The target is the ECF-subfamily RNA polymerase sigma-70 factor from Pedobacter.

Target sequence: MATGVRDFKQLYLDFYAALCYFAFNIVGDQDEAEDIVEDVFLKLLHGKQKDTADENIRAYLYTATRNSCLNHIKTTTRAKERQWHYNAELPAEEQAWVNQLIKAEVLREIMIEIDKLPGHTGKIIRMSYFEGMKNEEISEMLGISIQTVKNLKSKGISSLRSCLKPEVFALFMLVYGFKSL

Starting minibinder sequence: PERLERLYLRAAPFDPEAAEIFKRQALKASPEEREALLEIAEYAVDFVERLQREILGLIARGELQ

Backbone model:
């Protein structure tokens, strides 16, 4: 089940940001999302004796995070039920949270490769595709020419195509890439 | 044209905004560029649908609760 301390550190580095993004999209608060994700990793680190996510540690992490988010919402919603008349919407939206899980996973894999890109290239990809910045805004913020922004963006996309799994690159293009065309 | 609409209908439940943008980009693209866009989108949609089936299957069996 757990393969050791080094594997745990790598799991944390690989998944922390994506799980926080996923949790944030459920609970709506960054600090709460981070607390939930940290608790999930603490439970994993301290080893449940027979509570093994089989070969699917990724699915375990997302499910544990989702369940903690839902419990958090139920506790907060119960305390606020007198304030507004509102049912929990999350159980009725199983497809919606599955889609959020898929998007978070794509983001995780992409960010791993973006962080390997040299110089400003990774930052430019983040600013353009995830923050929605125009080339002029990126140029101003980084103090480089618009042509350099364009060149590094093109080089970065080519690099991502080469190093990402074809399915992941295709999904990156669908979710983030086409809007920058 | 039927391929584009079919892909749009498959992508929209997953991400309606992305599906709309894809459709707009495909319609204004040259024939060669459109074919590349359709190939990428079809590969992405196939992948999403496989992942949805796998995850929903695990939920239905209680393995992710």

All structures and outcomes here are computed predictions, not experimental measurements.

Binder L56 rests against target V98, while binder Q65 grazes target T63 and N67. What happens to predicted affinity when L56Q and Q65N are introduced? It holds steady, and the starting sequence remains the working design. Q56 hydrogen-bonds to target Q95, and N65 only brushes T63. The new polar contact may offset the lost hydrophobic one.

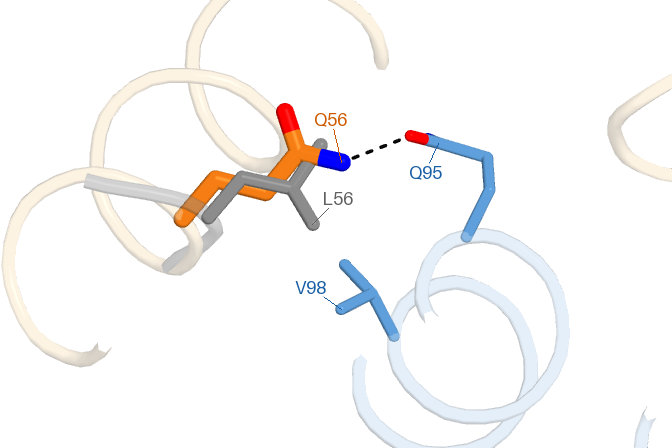
L56Q is shown near target Q95 and V98, with the old side chain gray, the new one orange and target residues blue. Only one of the repeated predictions is pictured each time, with dashes for its possible hydrogen bonds; the description keeps to bonds found in a majority of the models.

Binder R50 forms a salt bridge with target E167. How would R50W, together with L56Q beside target V98, change the binder's engagement? It greatly weakens predicted engagement, and the mutant is dropped. No reliable bound structure emerges. Since L56Q was tolerated before, suspicion falls on the bulky tryptophan, which may fit poorly beside E167.

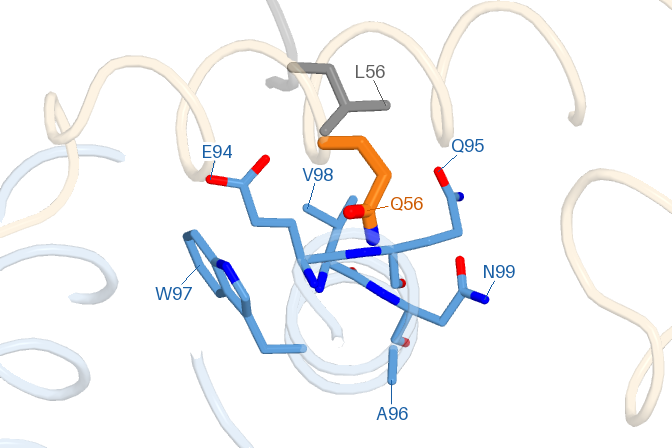
L56Q is laid onto the earlier design's pose, near target Q95, V98 and N99.

Binder F47, in the third helix, lies against target E167 and L171. Would you agree that the F47Y mutant is a better binder than the working design? Yes, it is predicted to bind better, and it becomes the working design. Y47 keeps both contacts and adds target V168, so slightly broader packing by the ring may explain the gain.

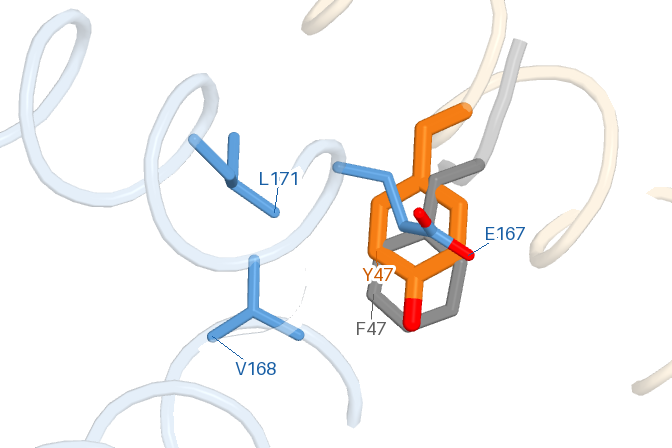
F47Y is shown with target E167, V168 and L171.

Binder L51 and L56 touch target I102 and V98, respectively. Does the binder bind better with L51K and L56R? No, predicted binding is about the same, and neither swap is kept. K51 still meets I102, probably through its hydrocarbon stem, while R56 skims target E94 and Q95. Elsewhere, binder Q52 gains target I102, but binder Y43 and Y47 lose target A170 and V168, so the changes may cancel.

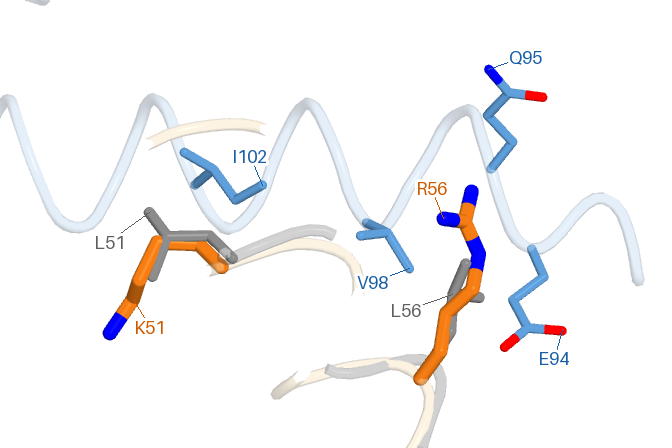
L51K and L56R appear with target E94, Q95, V98 and I102.

Binder D15, in a loop, makes a salt bridge with target K103, and binder I59 leans on target W97. What happens to affinity with D15E and I59V? Predicted affinity falls sharply, and both swaps are discarded. The complex cannot be modelled with confidence. Both swaps preserve chemical character, which suggests that side-chain length matters at one position or both.

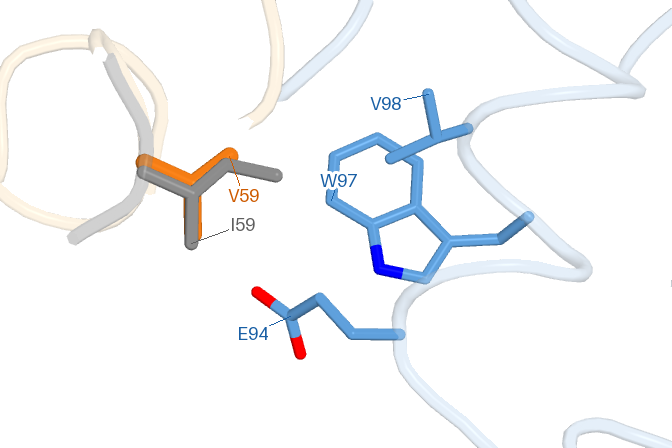
I59V is shown near target E94, W97 and V98.

Binder A44 nestles among target A170, L171 and L174. How would A44Y change engagement with the target? It severely weakens modelled engagement, so alanine stays. The binder adopts a different pose, with Y44 against target E167 and L171. The original arrangement probably has room for a methyl group but not a ring.

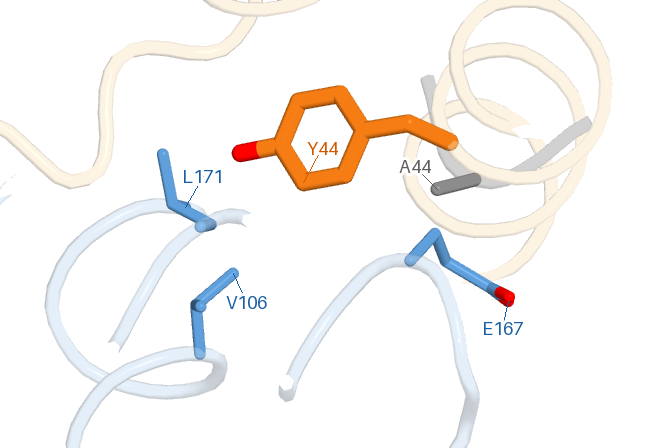
A44Y is shown near target V106, E167 and L171, with the old binder laid onto the new pose.

Binder V45 hardly reaches target L174, while binder R50 pairs with target E167. Would you agree that the mutant with V45L and R50P beats the working design? No, predicted binding is about equal, and the working design stands. L45 now presses on L174, but P50 has no lasting target contact and binder Y47 loses target V168. Added packing may compensate for the missing salt bridge and for proline's tendency to strain a helix.

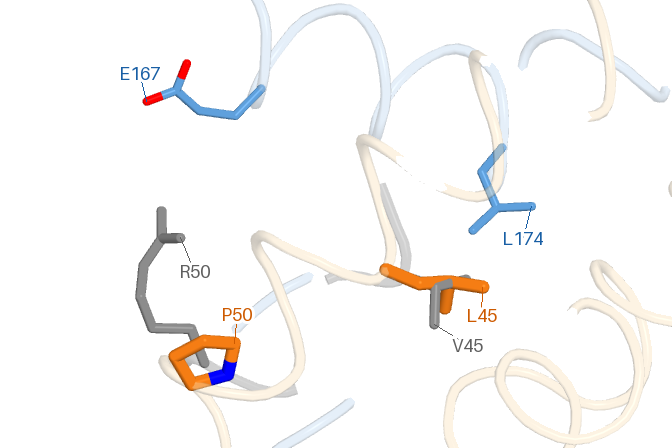
V45L and R50P appear with target E167 and L174.

Binder L37 touches target F178, and binder I40 spans target A170, M173 and F178. Is binding better with L37F and I40V? No, it is computed to be about the same, and neither is adopted. F37 holds F178 and adds target L181, while the shorter V40 gives up F178. One swap may recover what the other loses.

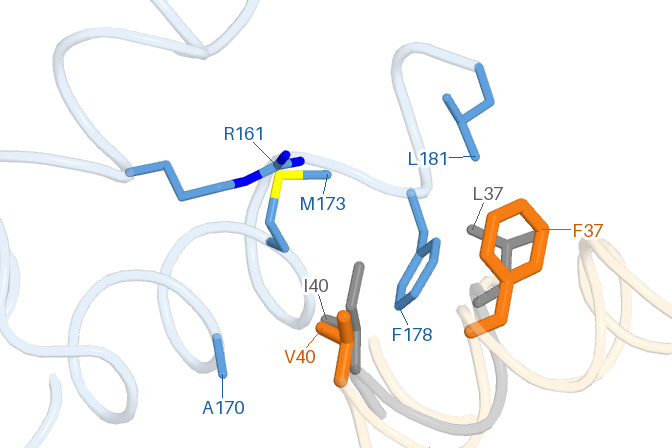
L37F and I40V appear with target A170, M173, F178 and L181.

Binder A44 faces target A170, L171 and L174, and binder L51 meets target I102. What happens to affinity when A44K and L51Y are introduced? Predicted affinity drops steeply, and the mutant is set aside. Its placement on the target is uncertain. As with tyrosine, lysine probably overfills position 44, and it also brings a charge into a hydrophobic patch, though L51Y may contribute.

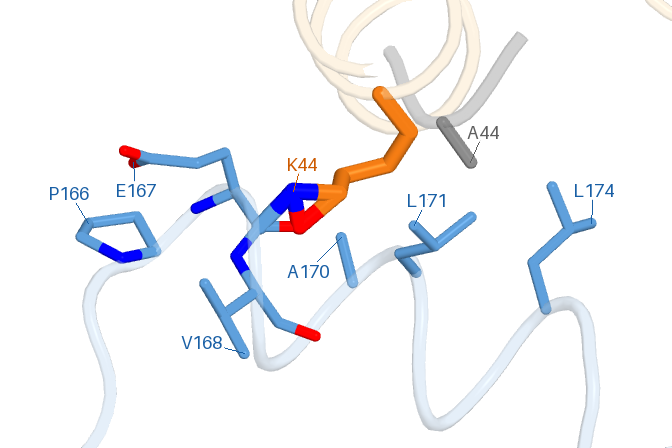
A44K is shown among target E167, A170, L171 and L174.

Binder F14 sits among target N99, I102, K103, L171 and V175, while binder Q52 touches target V98 and hydrogen-bonds to N99. How would F14Y and Q52I change engagement? They are predicted to weaken it greatly, and neither is kept. No trustworthy pose is available to show why. The added hydroxyl may be hard to bury, and isoleucine cannot make glutamine's hydrogen bond, so either could be responsible.

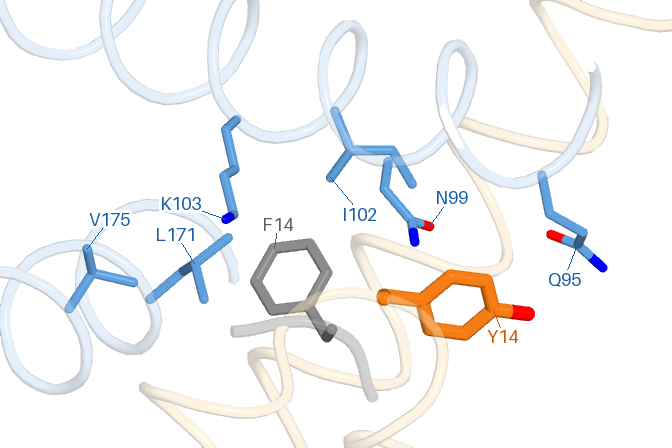
F14Y is shown among target N99, I102, K103, L171 and V175.

Binder I40 contacts target A170, M173 and F178, the last of which binder A41 just grazes. Would you agree that I40Q with A41L makes a better binder? No, this mutant is predicted to bind worse and is dropped. L41 reaches target L174, but Q40 retains only a faint touch on A170. Binder A44 also loses L174, among other shifts. A polar residue at position 40 plausibly suits this hydrophobic surface poorly, although L41 could also crowd its neighbors.

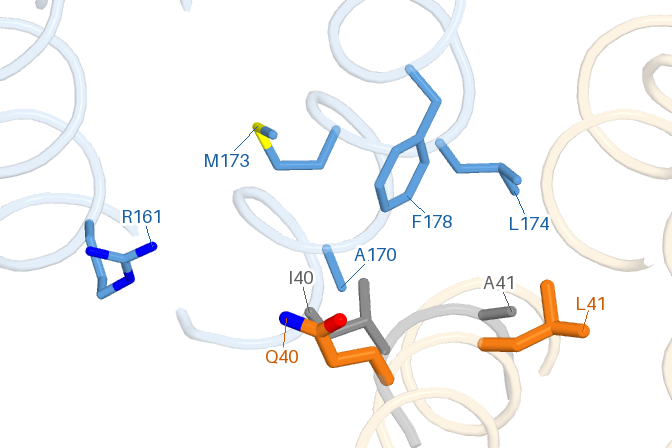
I40Q and A41L appear with target A170, M173, L174 and F178.

Binder L56 still rests on target V98. Does the binder bind better with L56R alone? No, expected binding is about the same, and leucine stays. R56 trades the V98 contact for a hydrogen bond to target Q95, as glutamine did, suggesting that this position accepts either kind of interaction.

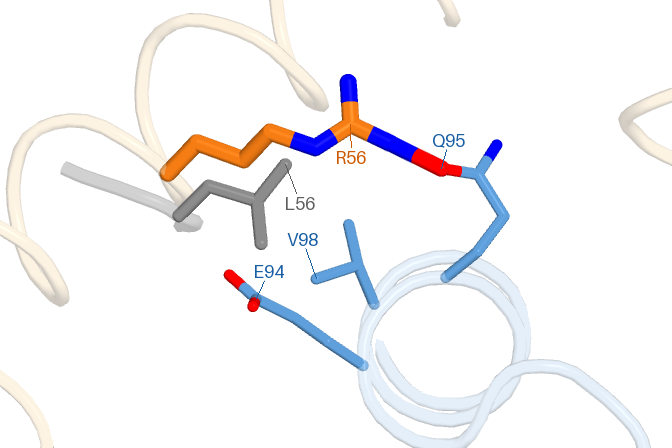
L56R is shown with target E94, Q95 and V98.

Binder L37 lies against target F178, and binder Y43 covers target P166, E167 and A170. What happens to affinity with L37M and Y43T? Predicted affinity rises, and both swaps join Y47 in the working design. M37 keeps F178, T43 keeps E167 and A170, and binder Q25 loses its hydrogen bond to the F178 backbone. These contacts do not explain the gain, and neither swap can be credited alone.

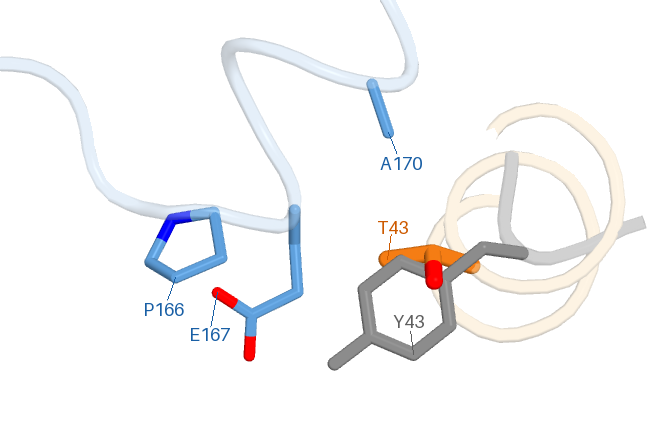
Y43T is shown with target P166, E167 and A170.

Binder E2, in the first helix, makes no persistent contact with the target. How would E2S change engagement? It leaves predicted engagement essentially unchanged and is not carried forward. S2 finds no partner either, probably because it lies too far from the interface.

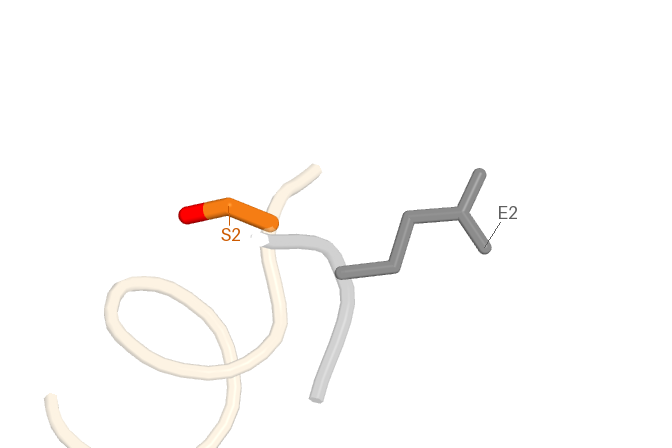
E2S is shown with no target residue close enough to draw.

Binder Y47 touches target E167, V168 and L171, and binder L64, in the terminal loop, touches target A59. Would you agree that Y47F with L64R improves on the working design? No, modelled binding is about equal, so neither is adopted. F47 keeps the same partners, while R64 has no stable one. The tyrosine hydroxyl appears dispensable in this setting.

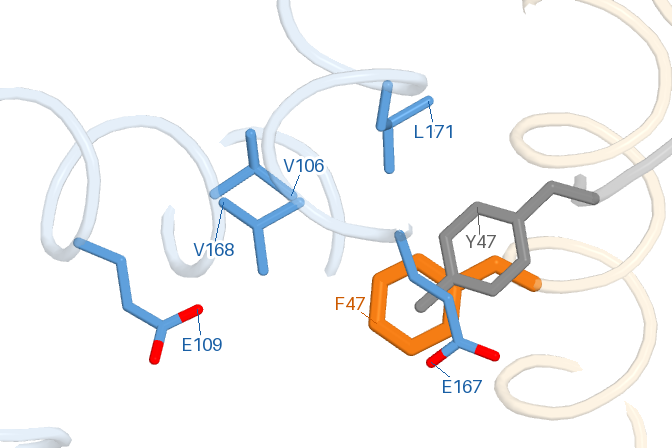
Y47F is shown near target V106, E167, V168 and L171.

Binder Y47 lies on target E167, V168 and L171, next to the salt bridge from binder R50 to E167. Is binding better with Y47I and R50E? No, it is predicted to be far worse, and both are rejected. I47 loses V168, E50 makes no lasting contact, and binder I21 and T43 lose target F178 and E167, respectively. The R50P mutant tolerated losing the salt bridge, so likelier causes are repulsion between E50 and E167, removal of the aromatic ring, or both.

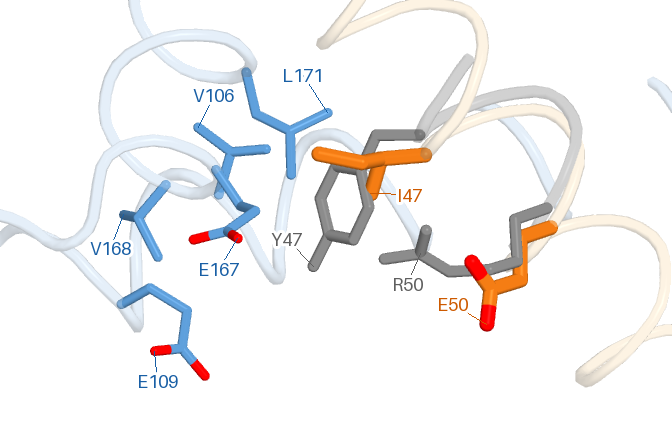
Y47I and R50E appear with target V106, E167, V168 and L171.

Binder L51 rests on target I102, and binder Y47 on target E167, V168 and L171. What happens to affinity when Y47F and L51R are introduced? Computed affinity rises, and this mutant becomes the working design. R51 keeps I102 and adds a salt bridge to target E105, while F47 touches target V106 in place of V168. Because Y47F brought no gain alongside L64R, the salt bridge, which K51 did not form, is the likelier cause, though L51R is not tested alone.

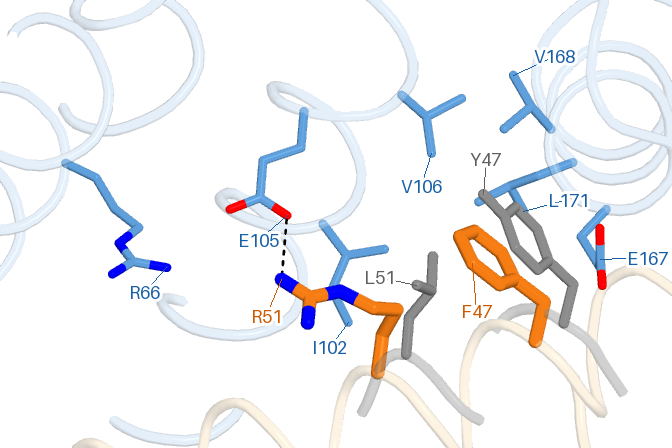
Y47F and L51R appear with target I102, E105, V106, E167 and L171.

Binder L58 has no regular target partner, and binder E63 only brushes target N67. How would L58Y and E63S change engagement? They leave predicted engagement about where it was, and neither is kept. Y58 meets target A59, and S63 hydrogen-bonds to target R66. New contacts at this edge of the interface seem to add little.

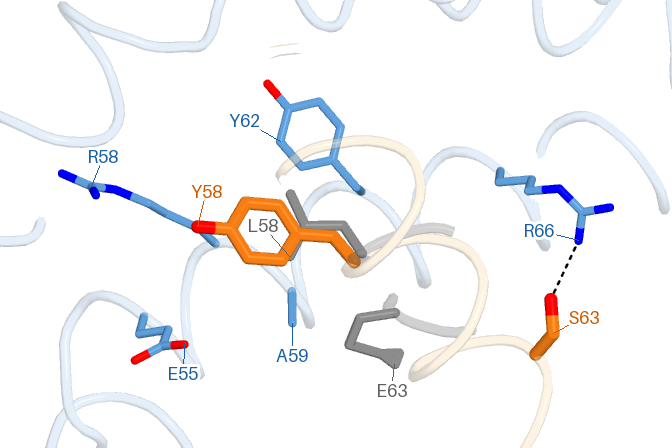
L58Y and E63S are shown near target A59, Y62 and R66, with the old binder laid onto the new pose.

The best design overall carries L37M, Y43T and L51R, with position 47 back to phenylalanine. It is predicted to bind far better than the start, with a confidently modelled interface.

Final sequence: PERLERLYLRAAPFDPEAAEIFKRQALKASPEEREAMLEIAETAVDFVERRQREILGLIARGELQ

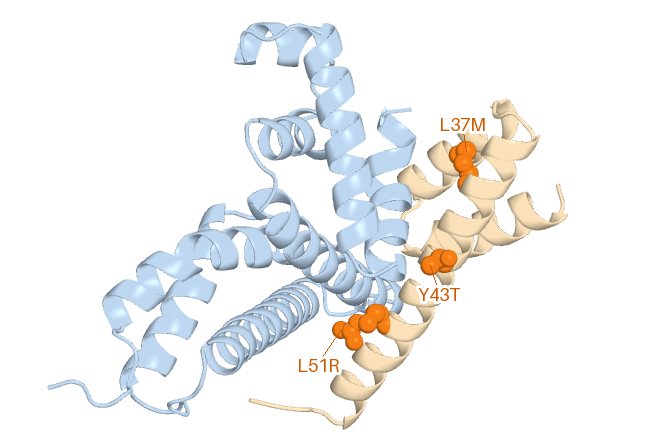
The final complex shows the target in pale blue, the binder in pale orange and the side chains that differ from the start as orange spheres.

The predictions favor a binder that covers this target's hydrophobic helical surfaces with closely fitted side chains. Binder F14, an aromatic ring at position 47, V48 and a small A44 gather around target L171. Hydrophobic residues at binder positions 21, 22, 37 and 40 surround target F178, while binder I55 covers target V98, L101 and I102. Threonine suffices at binder position 43, at least alongside M37, and position 56 accepts hydrophobic or polar side chains.

Around that core, the favored design pairs binder D15 with target K103, binder Q52 with target N99 and binder R51 with target E105. The bridge from binder R50 to target E167 appears more expendable. The clearest thing to avoid is a large residue at position 44. Paired swaps also argue, less directly, against tryptophan or glutamate at 50, losing the ring at 47, a polar residue at 40, and disturbing binder F14, D15, Q52 or I59.